The starting design was a nanobody set against a HigB family toxin from a type II toxin-antitoxin system of Marinobacter, with its three CDR loops and part of its framework lying across the target's strands and an adjoining helix. All structures and binding outcomes described here were predicted by computer, and none was measured.

Target sequence: MRLVGRERVSSSNIGDPSAQAWLSVWMSEISEAQWSSPCDLLDHYPSAQDQGNGMFLFSIGDRGLYLEVLISFSQKIACILHISESNES

Starting nanobody: EVQLQASGGGLVQAGGSLRLSCAASRSLSDLVFFGWYRQAPGKQRELVASILGDDTTYYPDSVKGRFAISRDNAENTVYLQMNSLKPEDTAVYYCNTYDEDDRQFWGQGTQVTVSS

The predicted pose of the binder on its target:
């Protein structure tokens, strides 16, 4: 997948080293992924939440934080939109 | 390098409509993400609409059903149609894009003021 919006992760003020490590691995995995459908994504990330219309939430390191990502499977694009707290949805 | 020019802001009464335009200096087919953001005084800038190259769109709940993002590839322009405007929609609106190399570009702001 072509990943854009990485600066939104690097500009976030997440001080937890385990969350930073999870995000680093996630960015590497999504950049190398060749997913053609939501099913392919969920096979790799079973706990990801499909919000419909290409919007997905990924739980960051069990800290009540979520990575909000807009995905086009037809264009193989993933765009990081925001990092949110789980109770803010 | 991409230059974005946002326009179409103004003063409108509550319940009214405005259409914002964001003209790009480069073909929209070379860009992978478009977003409209807004920033009210004393608040953080927030996303209000986004569109990907396959017309995948996203709207936060605060504007869903009232705002619509679209694009015109022939004019290299992205639009934000804003309907049923509320005073809480008052802000400076900015357009944003990413190219295929994860480079981010911002337009100048355009002021939208919604009077009660």
């Amino acid at each position: 997948m072509r990943l854009v919006g990485r600066e939104r992760v690097s500009s976030s003020n997440i001080g937890d080293p385990s969350a930073q490590a999870w995000l680093s691995v996630w960015m590497s995995e999504i950049s190398e992924a060749q997913w053609s459908s939501p099913c392919d994504l969920l096979d790799h990330y079973p706990s990801a939440q499909d919000q419909g219309n290409g919007m997905f939430l990924f739980s960051i390191g069990d800290r009540g934080l979520y990575l909000e990502v807009l995905i086009s499977f037809s264009q193989k694009i993933a765009c990081i939109l925001h990092i949110s707290e789980s109770n803010e949805s | 390098e991409v230059q974005l020019q946002a326009s179409g802001g103004g003063l409108v009464q509550a319940g009214g409509s405005l259409r914002l335009s964001c003209a790009a200096s480069r073909s929209l087919s070379d860009l992978v993400f478009f977003g409209w953001y807004r920033q009210a005084p004393g608040k953080q800038r927030e996303l209000v609409a986004s569109i990907l190259g396959d017309d995948t769109t996203y709207y936060p709940d605060s504007v869903k059903g009232r705002f619509a993002i679209s694009r015109d590839n022939a004019e290299n322009t992205v639009y934000l149609q804003m309907n049923s405007l509320k005073p809480e929609d008052t802000a400076v609106y900015y357009c944003n894009t990413y190219d295929e190399d994860d480079r981010q570009f911002w337009g100048q702001g355009t002021q939208v003021t919604v009077s009660s």

Residues are numbered sequentially along each chain, not by an antibody scheme. In CDR1, Val32 rested on target Val4 and Ile77, and Phe33 on target Cys79 and Leu81. In CDR2, Leu52, Thr56 and Tyr58 gathered around target Leu70, while Gly53 and Asp54 made hydrogen bonds to the target loop carrying Gln75. CDR3 covered the target's N-terminal segment, from Arg2 to Arg8. From the framework, Tyr37 hydrogen-bonded to target Arg8, and Leu47 touched target Leu81.

The first step, R103Q in CDR3, left the ranking essentially unchanged. Neither arginine nor glutamine made a lasting contact with the target, which probably explains why removing the charge mattered so little. The starting design remained the current lead.

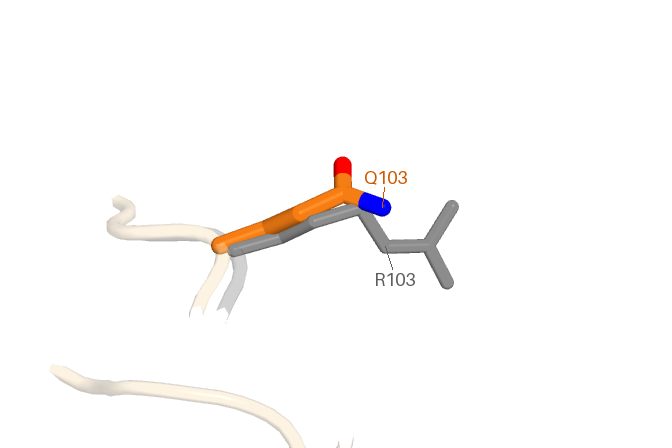
R103Q is shown with the old side chain gray and the new one orange; target residues, blue in close-ups, are too distant to appear. These views use one predicted model apiece and draw its polar contacts as dashes; a bond that most other predictions lack is treated as absent in the text.

The second step combined L52E, D54L, Y58V and D102M, and ranked far lower. The variant could not be placed reliably on the target, so its contacts were unknown. It put a charge where binder Leu52 had met target Leu70 and Ile71, and removed the carboxylate through which binder Asp102 had paired with target Arg6. Either could have been costly, but no single mutation could be blamed.

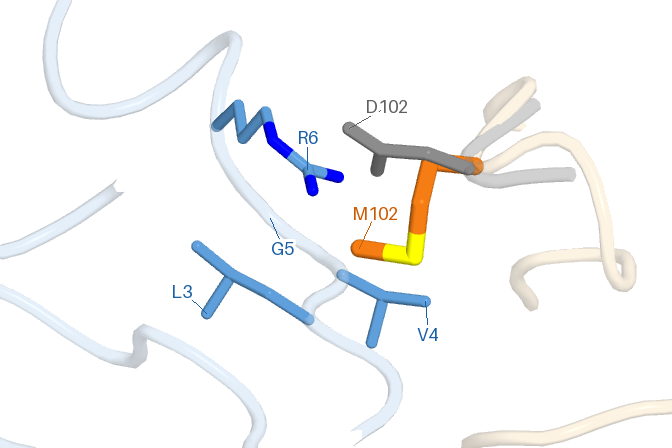
D102M is shown near target Val4, Gly5 and Arg6, with the variant laid onto the earlier design's pose.

Together, L52D, G53S, D54R and Y58F gave a much poorer predicted binder, again without a trustworthy placement. An acid replaced the nonpolar binder Leu52, and a long, positive arginine replaced the short aspartate that had hydrogen-bonded to target Ser72 and Ser74. CDR2 may have lost its match to both the greasy and the polar parts of this surface.

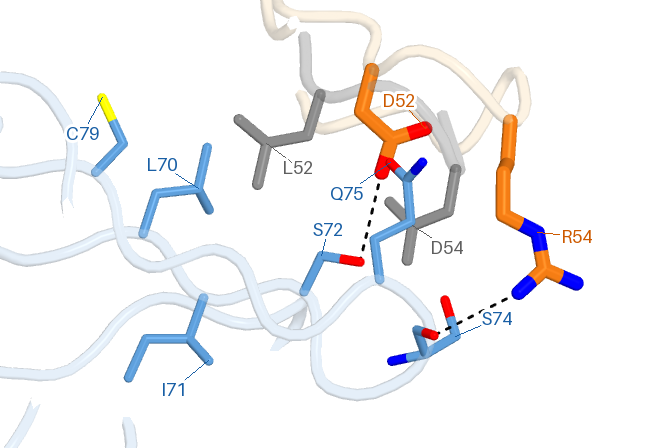
D54R and L52D are shown with target Leu70, Ile71, Ser72, Ser74 and Gln75.

The next step introduced V32I, L52H, G53I and Y98L, and was computed to be strongly unfavorable. No dependable arrangement of the complex emerged. The mutations altered contact residues in all three loops, including the binder tyrosine that had lain against target Val4, Gly5, Glu7 and Arg8, and their effects could not be separated.

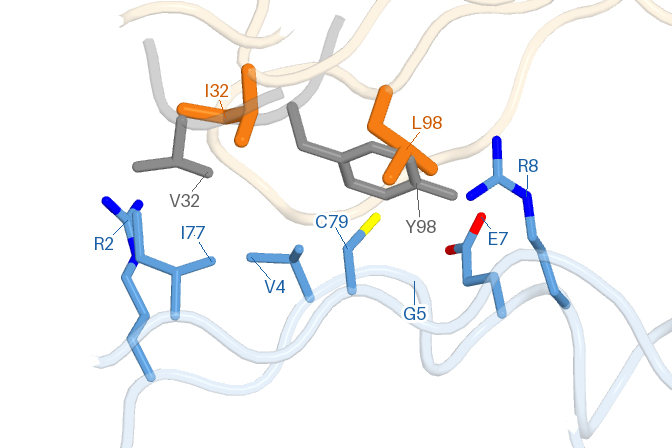
Y98L and V32I appear beside target Val4, Gly5, Glu7, Arg8 and Ile77.

Taken alone, Y58V ranked lower than the current lead. The tyrosine had spanned target Met55, Leu70 and Leu81, whereas valine reached only Met55 and Leu70, and binder Leu52 also lost touch with target Ile71. A short, branched side chain apparently covered this nonpolar patch less well than a broad ring.

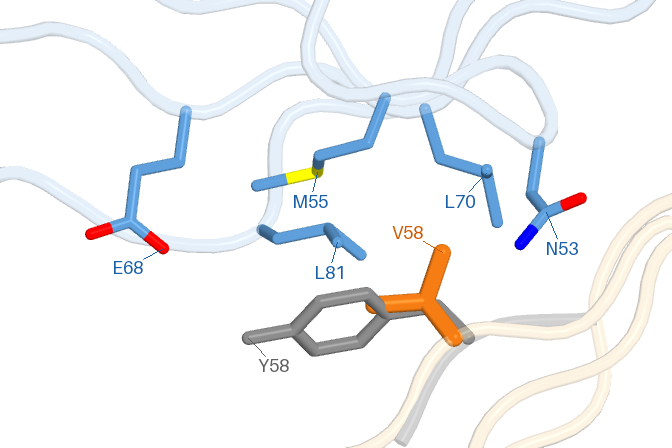
Y58V is shown among target Met55, Leu70 and Leu81.

A step combining L52M, G53L, T56W and N96Q produced a far poorer predicted binder. Methionine still lay against target Leu70 and Ser72, and tryptophan reached target Asn53 and Gly54, but polar contacts suffered. Binder positions 53 and 54 lost their backbone hydrogen bonds to target Gln75, and Gln96 only grazed target Arg8, to which the asparagine had bonded. The added bulk may have disturbed the close fit that these bonds required.

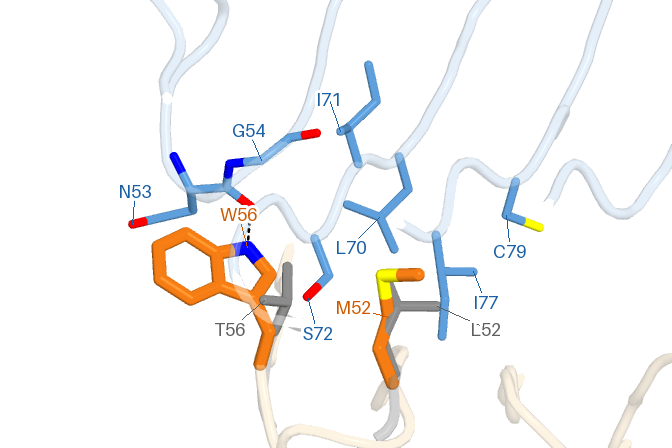
L52M and T56W are shown with target Asn53, Gly54, Leu70, Ser72 and Ile77.

The single mutation Y98E ranked far lower. Glutamate formed a salt bridge with target Arg8 and a hydrogen bond to the backbone of target Gly5, but of the ring's packing it kept only the contact with target Val4. Binder Asn96 lost its bond to target Arg8, and binder Val32 and Leu52 each lost some packing. A new charge pair evidently did not compensate for the aromatic surface, and the nearby acid of target Glu7 may have added repulsion.

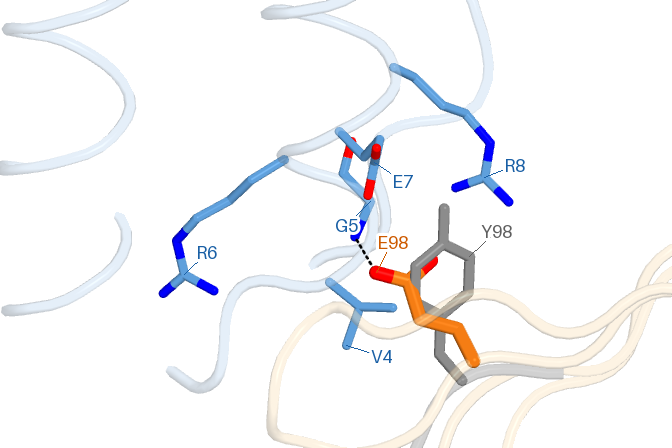
Y98E appears beside target Val4, Gly5, Glu7 and Arg8.

With D54N, the design became a better predicted binder, and this variant took over as the current lead. Asparagine kept the backbone hydrogen bond to target Gln75, while the bonds to target Ser72 and Ser74 passed to its neighbor, binder Asp55. Binder Leu52 gained contact with target Ile77, although binder Gly53 lost its backbone bond to target Gln75. Neutralizing one of two adjacent acids plausibly let the loop settle with the other facing the serines.

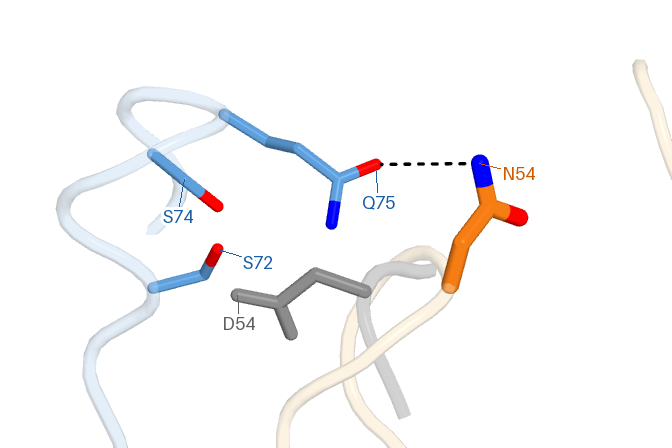
D54N is shown with target Ser72, Ser74 and Gln75.

On this background, Q104H made no appreciable difference to the ranking and was not retained. Glutamine had both touched and hydrogen-bonded to target Glu7, and histidine kept only the packing. That hydrogen bond therefore seemed to contribute little.

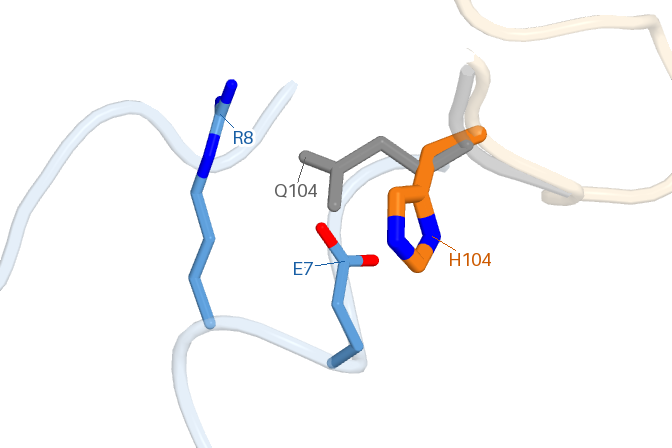
Q104H is shown next to target Glu7 and Arg8.

G53P was computed to be highly unfavorable. Glycine had only brushed target Gln75 and Ile77, and proline sat against both. However, binder Leu52 lost target Ile77, and binder Asp55 lost its bonds to target Ser72 and Ser74, undoing the gains that had accompanied D54N. New contacts elsewhere, including a salt bridge from binder Glu100 to target Arg2, did not rescue the variant.

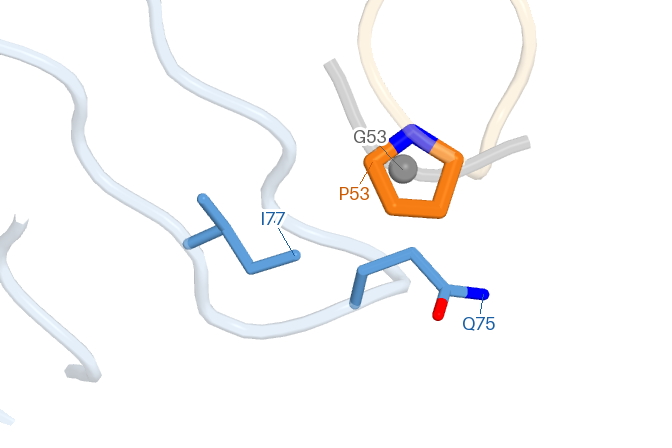
G53P appears with target Gln75 and Ile77.

At the same position, G53S also ranked far below the current lead. Serine added a hydrogen bond to target Gln75, but the target serines switched from binder Asp55 to Asn54, and binder Leu52 again parted from target Ile77. Even a small polar side chain thus appeared to upset the loop.

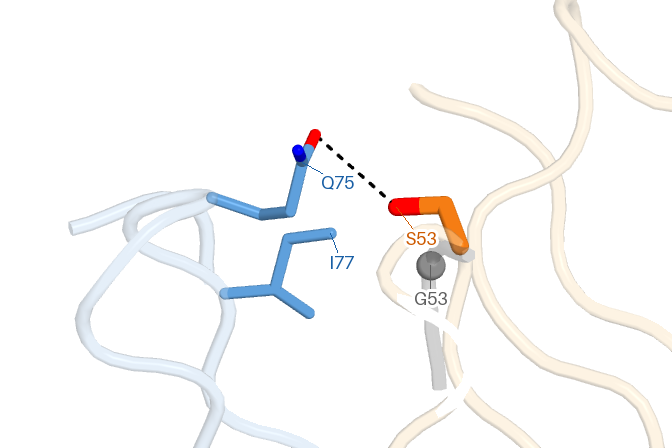
G53S is shown beside target Gln75 and Ile77.

The following step, G53M, yielded a much poorer predicted binder. Methionine lay against target Gln75 and Ile77, with the same losses at binder Leu52 and Asp55. Since rigid, small and flexible replacements all behaved alike, the turn probably depended on glycine itself, either for its backbone freedom or for its lack of a side chain.

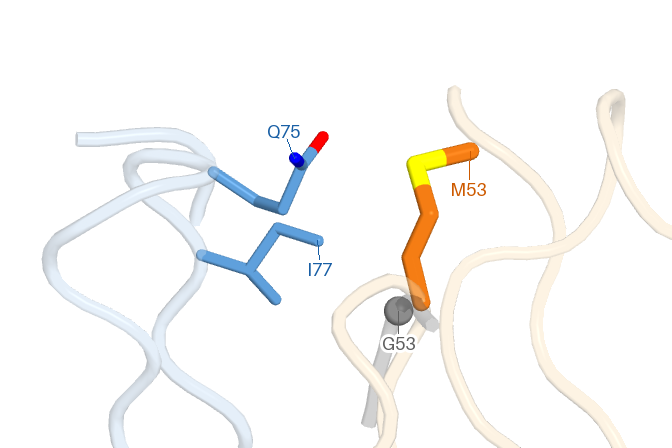
G53M is drawn with target Gln75 and Ile77.

In CDR1, F33L ranked far lower. Phenylalanine had rested on target Cys79 and Leu81, whereas leucine met target Arg8 and the nanobody shifted on the surface. Binder Leu47 lost target Leu81, and binder Leu52 exchanged target Ile71 and Ser72 for Met55. The ring seemed to fill a space that a smaller hydrophobic residue could not.

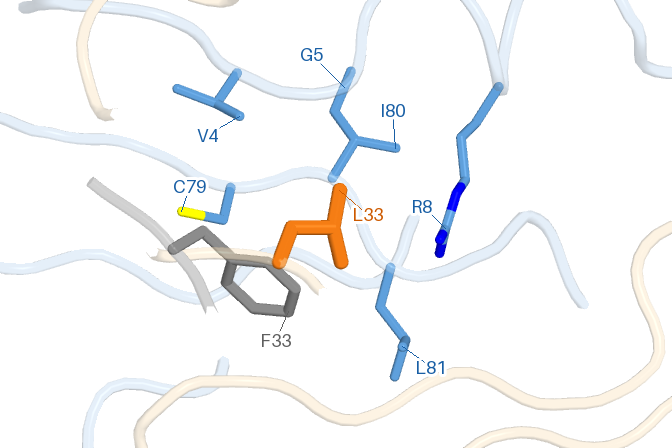
F33L is shown among target Arg8, Cys79 and Leu81.

Y98Q was computed to be unfavorable. Glutamine preserved a hydrogen bond to target Glu7 but gave up the bond to target Arg8 and the packing along target Val4, Gly5, Glu7 and Arg8. Because a neutral replacement also fell short, charge alone was unlikely to explain the earlier glutamate result, and loss of the ring was the more probable common cause.

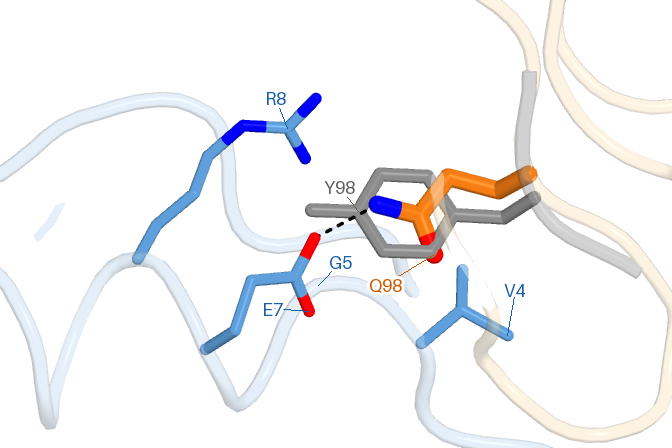
Y98Q appears with target Val4, Gly5, Glu7 and Arg8.

The combination of T56I, T57I, E100Y and Q104H ranked higher and became the current lead, with D54N carried along. Binder Ile56 lay against target Gly54 and Ser72, where threonine had touched target Leu70. Binder Tyr100 kept the packing on target Arg2 and added a backbone hydrogen bond to it. Binder position 57 still only skimmed target Asn53, and His104 rested on target Glu7 without glutamine's hydrogen bond. As Q104H alone had been neutral, positions 56 and 100 were plausible sources of the gain, but neither was tested in isolation.

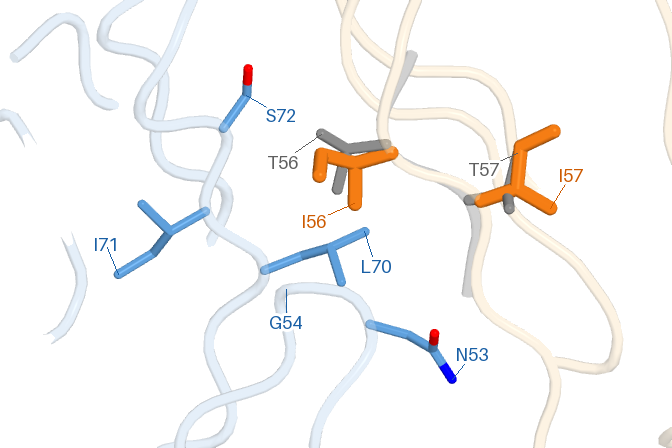
T56I and T57I are shown with target Asn53, Gly54, Leu70 and Ser72.

Repeated on the new lead, F33L once more gave a far poorer predicted binder. This time leucine kept target Cys79 and lost Leu81, with no accompanying shift of the nanobody. The contact change was modest for so large a penalty, but in both backgrounds leucine failed to reach target Leu81, suggesting that the ring's reach mattered.

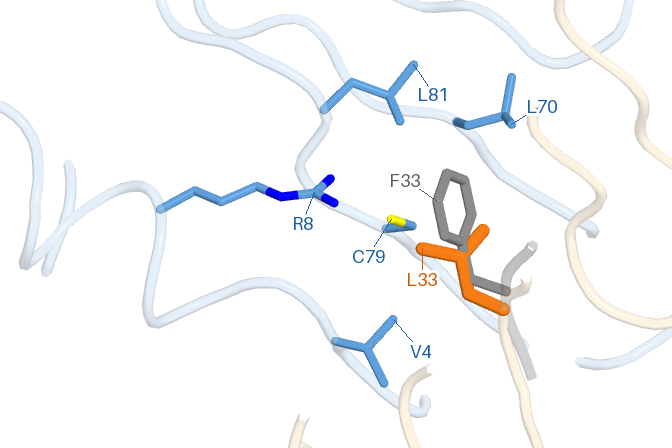
F33L is drawn beside target Leu70, Cys79 and Leu81.

Y58H ranked about level with the current lead, which was kept. Histidine lay on target Met55 and Leu70, just as tyrosine did in this background. Set beside the earlier valine result, this suggested that a flat ring served the position and that the tyrosine hydroxyl was dispensable.

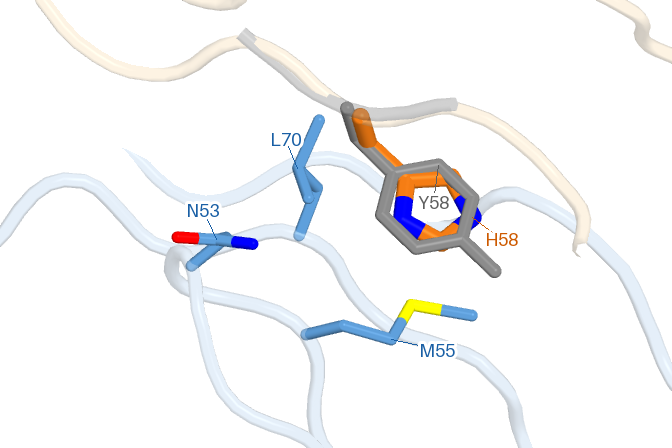
Y58H is shown with target Asn53, Met55 and Leu70.

The best design overall carried D54N, T56I, T57I, E100Y and Q104H. It ranked far above the starting nanobody, and its interface was predicted with confidence.

Final nanobody: EVQLQASGGGLVQAGGSLRLSCAASRSLSDLVFFGWYRQAPGKQRELVASILGNDIIYYPDSVKGRFAISRDNAENTVYLQMNSLKPEDTAVYYCNTYDYDDRHFWGQGTQVTVSS

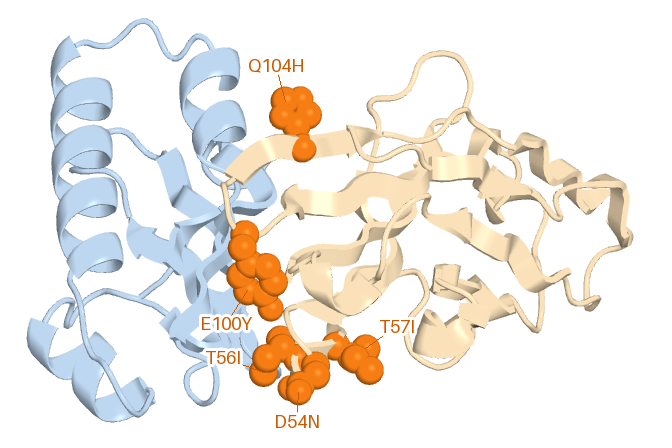
The whole final complex is shown with the target pale blue, the binder pale orange and the side chains that differ from the start as orange spheres.

Against this target, the predictions favored a binder that covered the exposed strands with nonpolar and aromatic side chains: Phe33 on target Cys79 and Leu81, a tyrosine or histidine ring at position 58 on target Met55 and Leu70, and Tyr98 running from target Val4 to Arg8. Binder Val32 and Leu52 completed this surface, although neither was mutated alone. Around it, the preferred design placed polar partners, with Asp55 at target Ser72 and Ser74, Tyr37 and Asn96 at target Arg8, and Asp102 at target Arg6. The CDR2 turn fared best with glycine at 53 and neutral asparagine at 54. Binder Ile56, Ile57 and Tyr100 were favored as part of a group, while positions 103 and 104 tolerated the substitutions tried. The predictions argued against replacing binder Gly53, against exchanging the rings at 33, 58 or 98 for smaller nonaromatic side chains and, less certainly, against a charge at 52. An added hydrogen bond or salt bridge was not favored when it came at the expense of aromatic packing or the arrangement of CDR2.